# Designing a minibinder for a UPF0235 protein

The target is UPF0235 protein GCM10017044_05380, from Alphaproteobacteria.

Target sequence: MGSTVINPLLEASADGVRLHIKLTPKAAQDKLDRLEQADDGSVRMRVTVTAVPEKGKANAALIKLLSKKLALPKSRIQIIAGEQSRLKTLMISGDSTLLLTDLNGKLQHIGIL

Starting minibinder: QRELIRALANNAINIFGALGSRRDRRELRRVFREFLERGGSPSELLRELERLRSTLDPRIVDSAIRYFRRNERLLNQ

Co-folded model of the target and the binder:
Amino acid sequence: MGSTVINPLLEASADGVRLHIKLTPKAAQDKLDRLEQADDGSVRMRVTVTAVPEKGKANAALIKLLSKKLALPKSRIQIIAGEQSRLKTLMISGDSTLLLTDLNGKLQHIGIL
Amino acid sequence: QRELIRALANNAINIFGALGSRRDRRELRRVFREFLERGGSPSELLRELERLRSTLDPRIVDSAIRYFRRNERLLNQ
Repeated sequence: MGSTVINPLLEASADGVRLHIKLTPKAAQDKLDRLEQADDGSVRMRVTVTAVPEKGKANAALIKLLSKKLALPKSRIQIIAGEQSRLKTLMISGDSTLLLTDLNGKLQHIGIL
Repeated sequence: QRELIRALANNAINIFGALGSRRDRRELRRVFREFLERGGSPSELLRELERLRSTLDPRIVDSAIRYFRRNERLLNQ
């Protein structure tokens, strides 16, 4: 049996915290929706945006929405994997310990956690 | 670092304590909360999780074990 890598929703790293999401463009509203567990056991936050997927518009809308909902500057939020995929990993830059605590609290307040 | 361990445990409560059956959620939240309160070692937490594999959803428990094992090396520097 091979080893399976399970990504939690929030992962500490040397440069900050990684956040795993599934993005749905062309939706009815911009929304941080809910958690989902993939078949491999990994956990993602489902996010919808009204923006179309073309020319990076959905990615830009995603970063704007996260910046607004998490009260973080857009410059601290970067897509580091899945730029052209619905399954994305973002890096939120900063002190990992402080960010992990802060993001857990904010996502709890919003109702995701 | 104690602060990082506490942040990782709180993250685990929020993620793994929200998955699975009512029993899975209750037991995993309890285990992680007790770890936070007592300040035990990551090795002690991992042994308790391994014991729970036989009674809880093994997918969720194994996910939690891998989460803490991956971070254990970071914490032991």

All structures and binding changes here are computed predictions, not measurements.

## The binder's helical framework

Binder S63 lies in helix 4, with no reliable contacts because the starting complex is uncertain. What does S63T do?

Prediction: Affinity falls. The pose stays uncertain, so contacts cannot explain why.

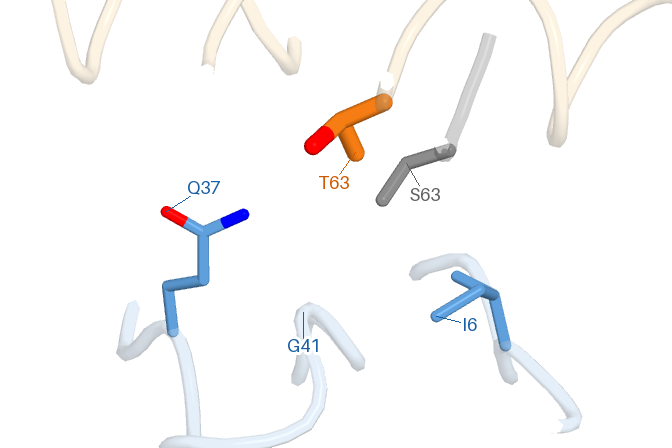
S63T near target I6, Q37 and G41, with the old side chain gray, the new one orange and target residues blue. Throughout, dashed lines are the polar contacts of just the one model drawn; only those that persist from model to model count as bonds in the text.

How about A7E+L8K+L19P, at three helix 1 positions with no established partners?

Prediction: Affinity falls, and no clear pose emerges. Two new charges and a helix-breaking proline are all plausible causes.

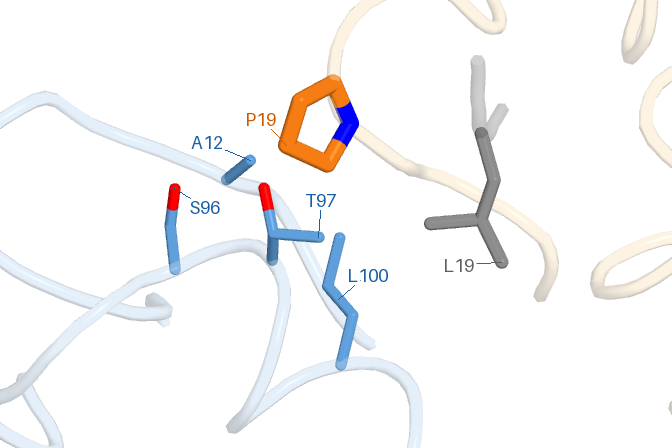
L19P, with target A12, S96, T97 and L100.

What if L8, still without a known partner, alone shrinks through L8V?

Prediction: Affinity hardly changes. The valine only grazes target L100, and the starting design remains the parent sequence.

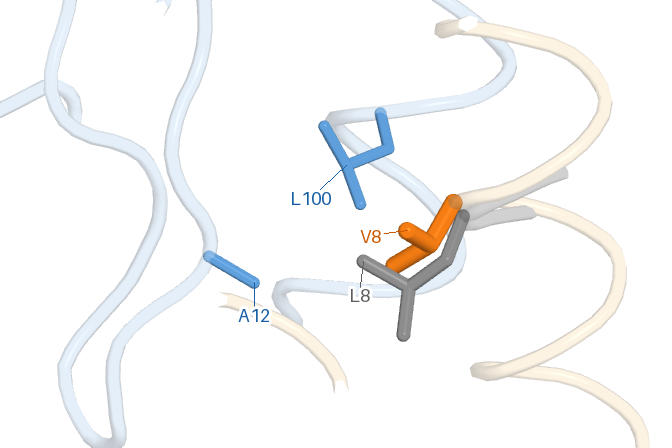
L8V beside target A12 and L100.

V31, in helix 2, also lacks a defined contact. Does V31A matter?

Prediction: Affinity rises sharply, giving a new parent sequence with a defined pose. A31 makes no lasting target contact, so the effect is probably indirect, perhaps through how the binder's helices fit together.

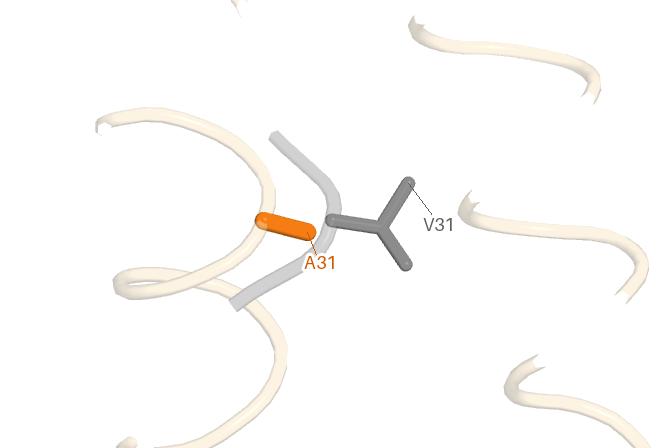
V31A, with no target residue close enough to draw.

## The middle of helix 1

Binder N14 hydrogen-bonds to target N104 and Q108 and rests against L113. What follows from N14L?

Prediction: Affinity drops steeply and the pose becomes uncertain. Leucine's side chain cannot form hydrogen bonds, which this particular parent sequence may depend on.

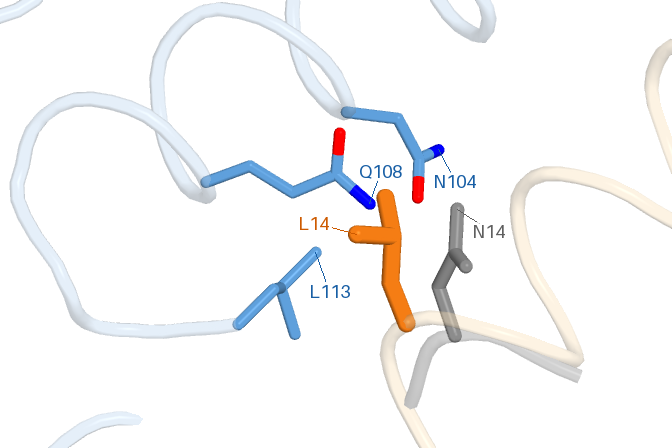
N14L overlaid on the earlier pose, with target N104, Q108 and L113.

Binder I15 packs against target L9 and V43. How does I15T fare?

Prediction: Affinity falls. T15 meets target P8 and V43 and hydrogen-bonds to the L9 backbone. Binder S63 gains target I6, but binder F16 loses V43. In this setting, the new bond may not repay the lost nonpolar packing.

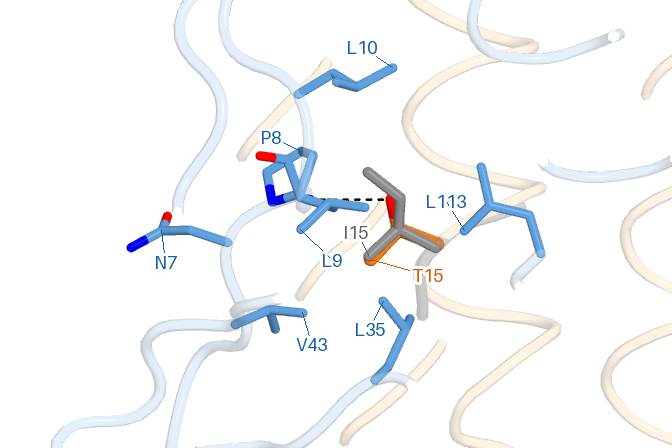
I15T among target N7, P8, L9, L10, L35, V43 and L113.

Besides I15 on target L9 and V43, binder R66 touches target I6, while binder Y67 contacts P8 and bonds to the L10 backbone. What about I15M+R66L+Y67S?

Prediction: A large fall in affinity comes with no dependable pose. Three contact residues change together, so none can be singled out.

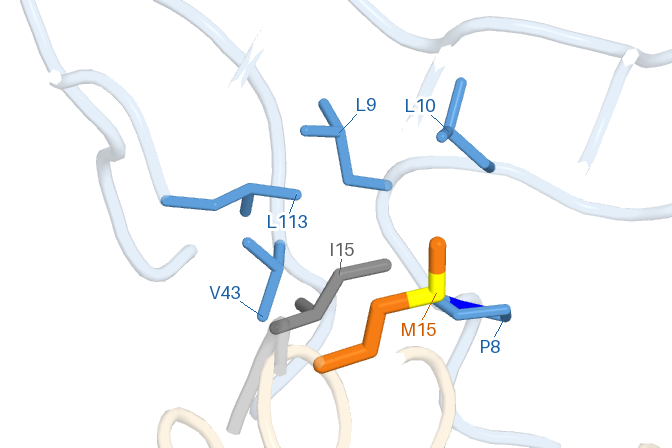
I15M with target P8, L9, L10, V43 and L113.

Binder N14 bonds to target N104 and Q108, I15 touches L9 and V43, and F16 also touches V43. What does N14L+I15T+F16Y give?

Prediction: Affinity rises, and this becomes the parent sequence. L14 packs against target N104, Q108 and L113, and T15 again contacts P8, V43 and the L9 backbone. Y16 lies against target I6 and bonds to its backbone. Binder L4, A7 and L8 gain target S96, N104 and A12 respectively, while binder L19 leaves V43.

Two of these mutations lower predicted affinity alone, so their effects apparently depend on their neighbors. F16Y is never tested alone and cannot take sole credit.

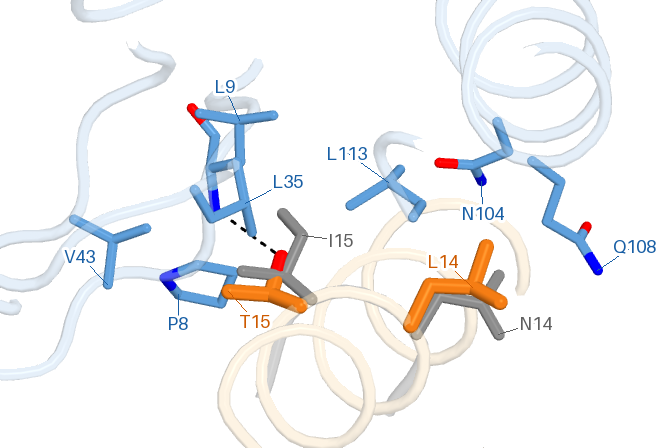
I15T and N14L with target P8, L9, L35, V43, N104, Q108 and L113.

## Around the target's N-terminal loop and N104

Binder S63 brushes target I6. What happens with S63P?

Prediction: Affinity declines. P63 packs against I6, but binder L8 loses target A12. Proline may distort helix 4 enough to outweigh the closer contact.

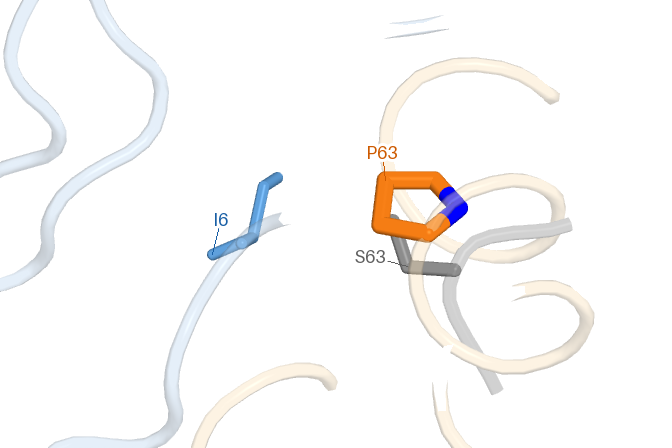
S63P beside target I6.

Binder N10 makes only glancing contact with target N104. Does N10E change anything?

Prediction: Affinity rises, and E10 joins the parent sequence. It only skims target N104 and Q108, so contacts explain little. Glutamate's greater helix propensity may help.

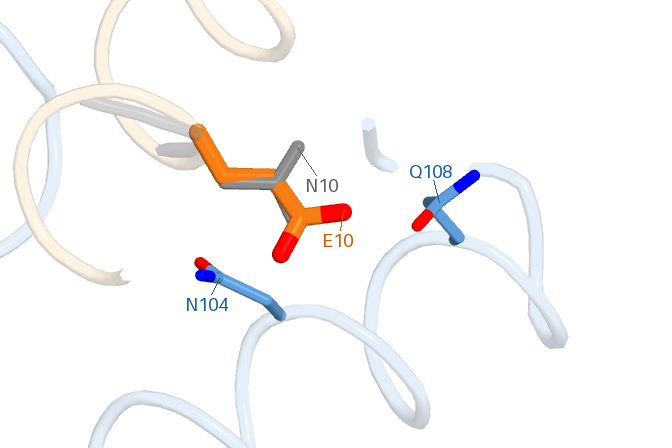
N10E near target N104 and Q108.

Binder Y16 both packs against target I6 and bonds to its backbone. What is the effect of Y16I?

Prediction: Affinity holds about level, and Y16 stays. I16 keeps the I6 packing, suggesting that nonpolar contact matters more than the hydrogen bond. Binder R25 gains target L113, while binder R59 loses Q37 and Y67 loses P8.

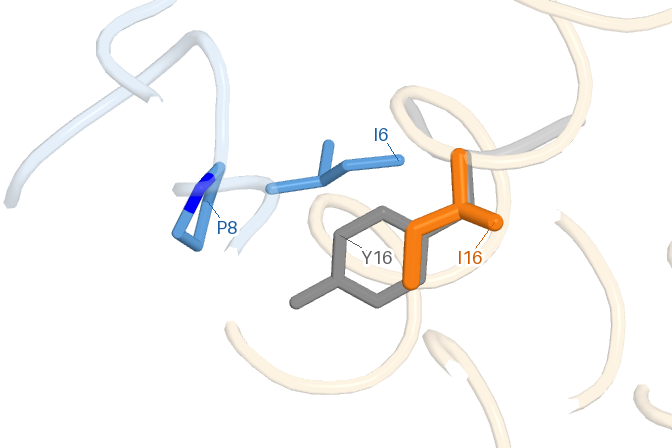
Y16I with target I6 and P8.

Binder S54, in helix 3, has no persistent target contact. What about S54R?

Prediction: Affinity is essentially unchanged, so the parent sequence stands. Arginine finds no partner either, which fits a position outside the interface.

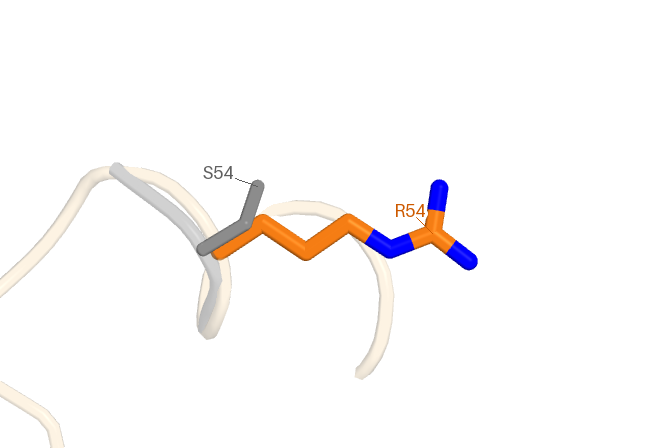
S54R, with no target residue close enough to draw.

Binder A12 and Y67 both touch target P8, and binder R66 touches V5. How does A12K+R66Q+Y67L turn out?

Prediction: Affinity plunges and the pose loses definition. Lysine may crowd P8 just as tyrosine's ring is removed, though the mutations are not separated.

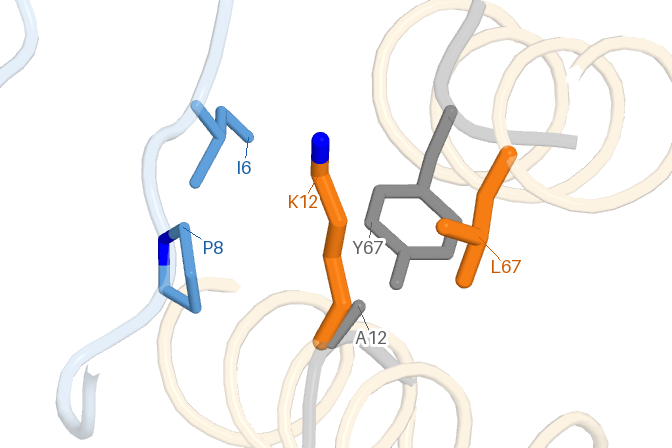
A12K and Y67L near target I6 and P8.

## The contact face of helices 1 and 4

Binder L4 rests on target S96 and T97, whereas binder R6 and L74 have no regular partners. What does L4R+R6V+L74A do?

Prediction: Affinity falls heavily and the binder shifts. None of the new residues holds a target contact. Binder A7, L8 and N11 lose their links to target N104, L100 and L9, despite gains at V43, Q37 and I6. Losing L4 may loosen this end of helix 1, but the other mutations could alter the fold.

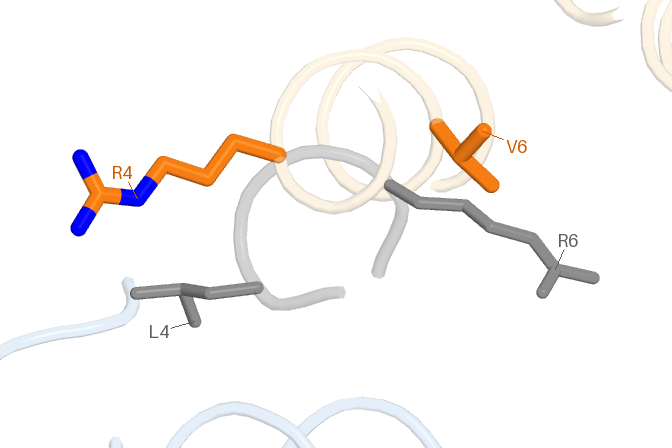
L4R and R6V, with no target residue close enough to draw.

Binder L14 covers target N104, Q108 and L113, binder A18 meets L35 and L113, and binder R29 grazes Q108. What comes of L14A+A18F+R29Q?

Prediction: The fall in affinity is large, and the pose moves. A14 retains only target L113, F18 reaches L35, E36 and V43, and Q29 has no stable partner. Binder R70 gains a salt bridge to target E11, but hydrogen bonds from binder A7 and N11 to N104 disappear, as does N11's bond to L9. Moving bulk from position 14 to 18 may tilt the helix.

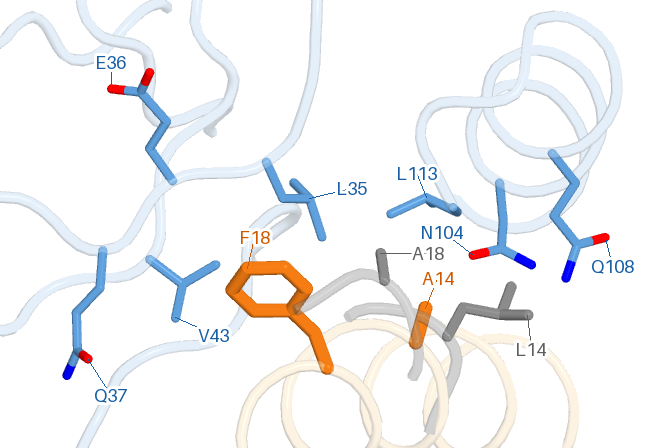
A18F and L14A with target L35, E36, Q37, V43, N104, Q108 and L113.

Binder Y67 lies against target P8. What does Y67S do alone?

Prediction: Affinity falls. Serine scarcely reaches P8, and although binder Y16 picks up that contact, hydrogen bonds to target L9, I6 and Q37 are lost. The aromatic ring probably gives proline a broad surface that serine cannot.

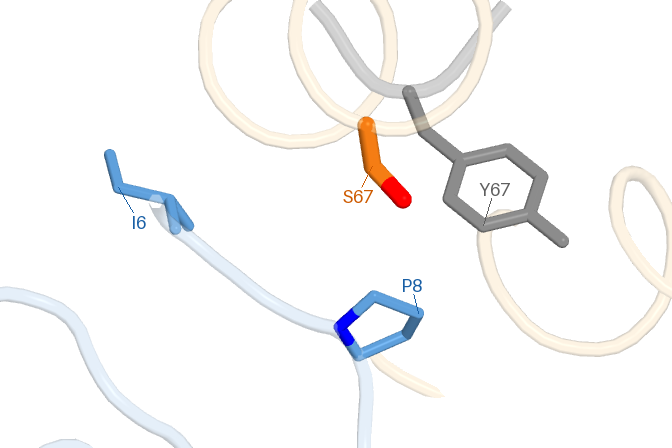
Y67S near target I6 and P8.

Binder L8 packs against target L100, I13 has no consistent contact, and R29 brushes target Q108. What about L8V+I13V+R29E?

Prediction: Affinity falls markedly. The three positions keep much the same contacts, but binder N11 loses its bond to target L9 and binder L19 leaves E36. Since L8V is neutral in the starting design, weaker internal packing or the charge reversal may contribute, though the cause is unresolved.

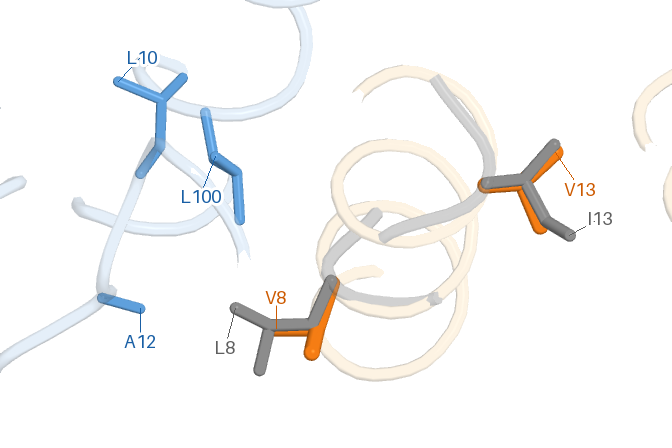
L8V and I13V with target L10, A12 and L100.

Back at binder Y16, with its packing and backbone bond to target I6, how does Y16E compare?

Prediction: Affinity drops sharply as the pose shifts. E16 only skirts target V5, I6 and N7. Binder R25 bonds to the target backbone at S3 and V5, and binder R59 trades Q37 for T4. With isoleucine tolerated here, the likely problem is a charge beside nonpolar I6.

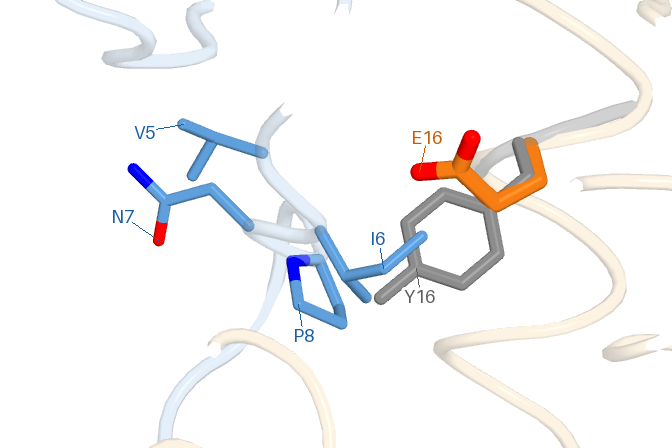
Y16E with target V5, I6, N7 and P8.

Binder E10 skims target N104 and Q108, L14 packs against both and L113, and S63 now packs against target I6. What does E10L+L14M+S63T bring?

Prediction: Affinity falls far. L10 of the binder packs against target T101 and N104, while M14 and T63 keep their partners. Despite gains at target P8, binder L4 loses T97, A7 its N104 bond and L8 its L100 contact. The new packing may displace the start of helix 1, though S63T is also unfavorable alone in the starting design.

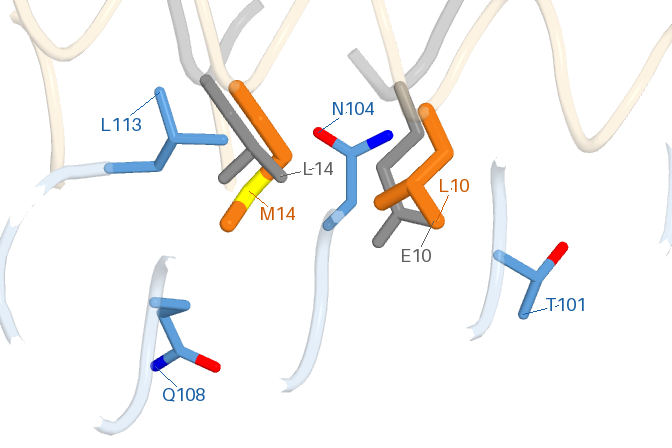
L14M and E10L with target T101, N104, Q108 and L113.

## What this target wants

The best design carries V31A+N14L+I15T+F16Y+N10E. Its predicted affinity is far above that of the start, and its interface is modelled with confidence.

Final sequence: QRELIRALAENAILTYGALGSRRDRRELRRAFREFLERGGSPSELLRELERLRSTLDPRIVDSAIRYFRRNERLLNQ

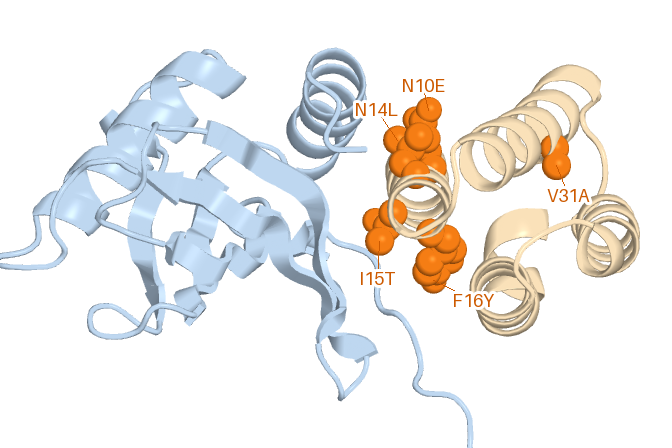
The final complex, with the target pale blue, the binder pale orange and mutated side chains as orange spheres.

The predictions favor a binder whose helix 1 carries most of the interface. Against the target's helix, it offers leucines at 4 and 8 for S96, T97 and L100, and a small A7 whose backbone bonds to N104. Binder N11 bridges target N104 and the backbone of L9 and L10. Binder A12 and A18 stay small against target P8 and L35/L113, while binder L19 covers I6, L35 and E36.

Binder L14 and T15 are favored together with Y16, supplying packing near target L113 and a hydrogen bond to the L9 backbone. Position 16 appears to need nonpolar bulk against target I6, from tyrosine or isoleucine. Helix 4 adds aromatic Y67 on target P8, S63 on I6, R66 on V5 and R59 bonded to Q37. Alanine at binder position 31 and glutamate at 10 are favored despite little or no direct contact.

The predictions disfavor glutamate at binder position 16, proline or threonine at 63, and serine at 67. Charges at 4 or 12 and bulk at 18 are also suspect, though they appear only in combinations. Additional contacts often accompany lower predicted affinity when the hydrogen bonds from helix 1 to target N104 and L9 are lost.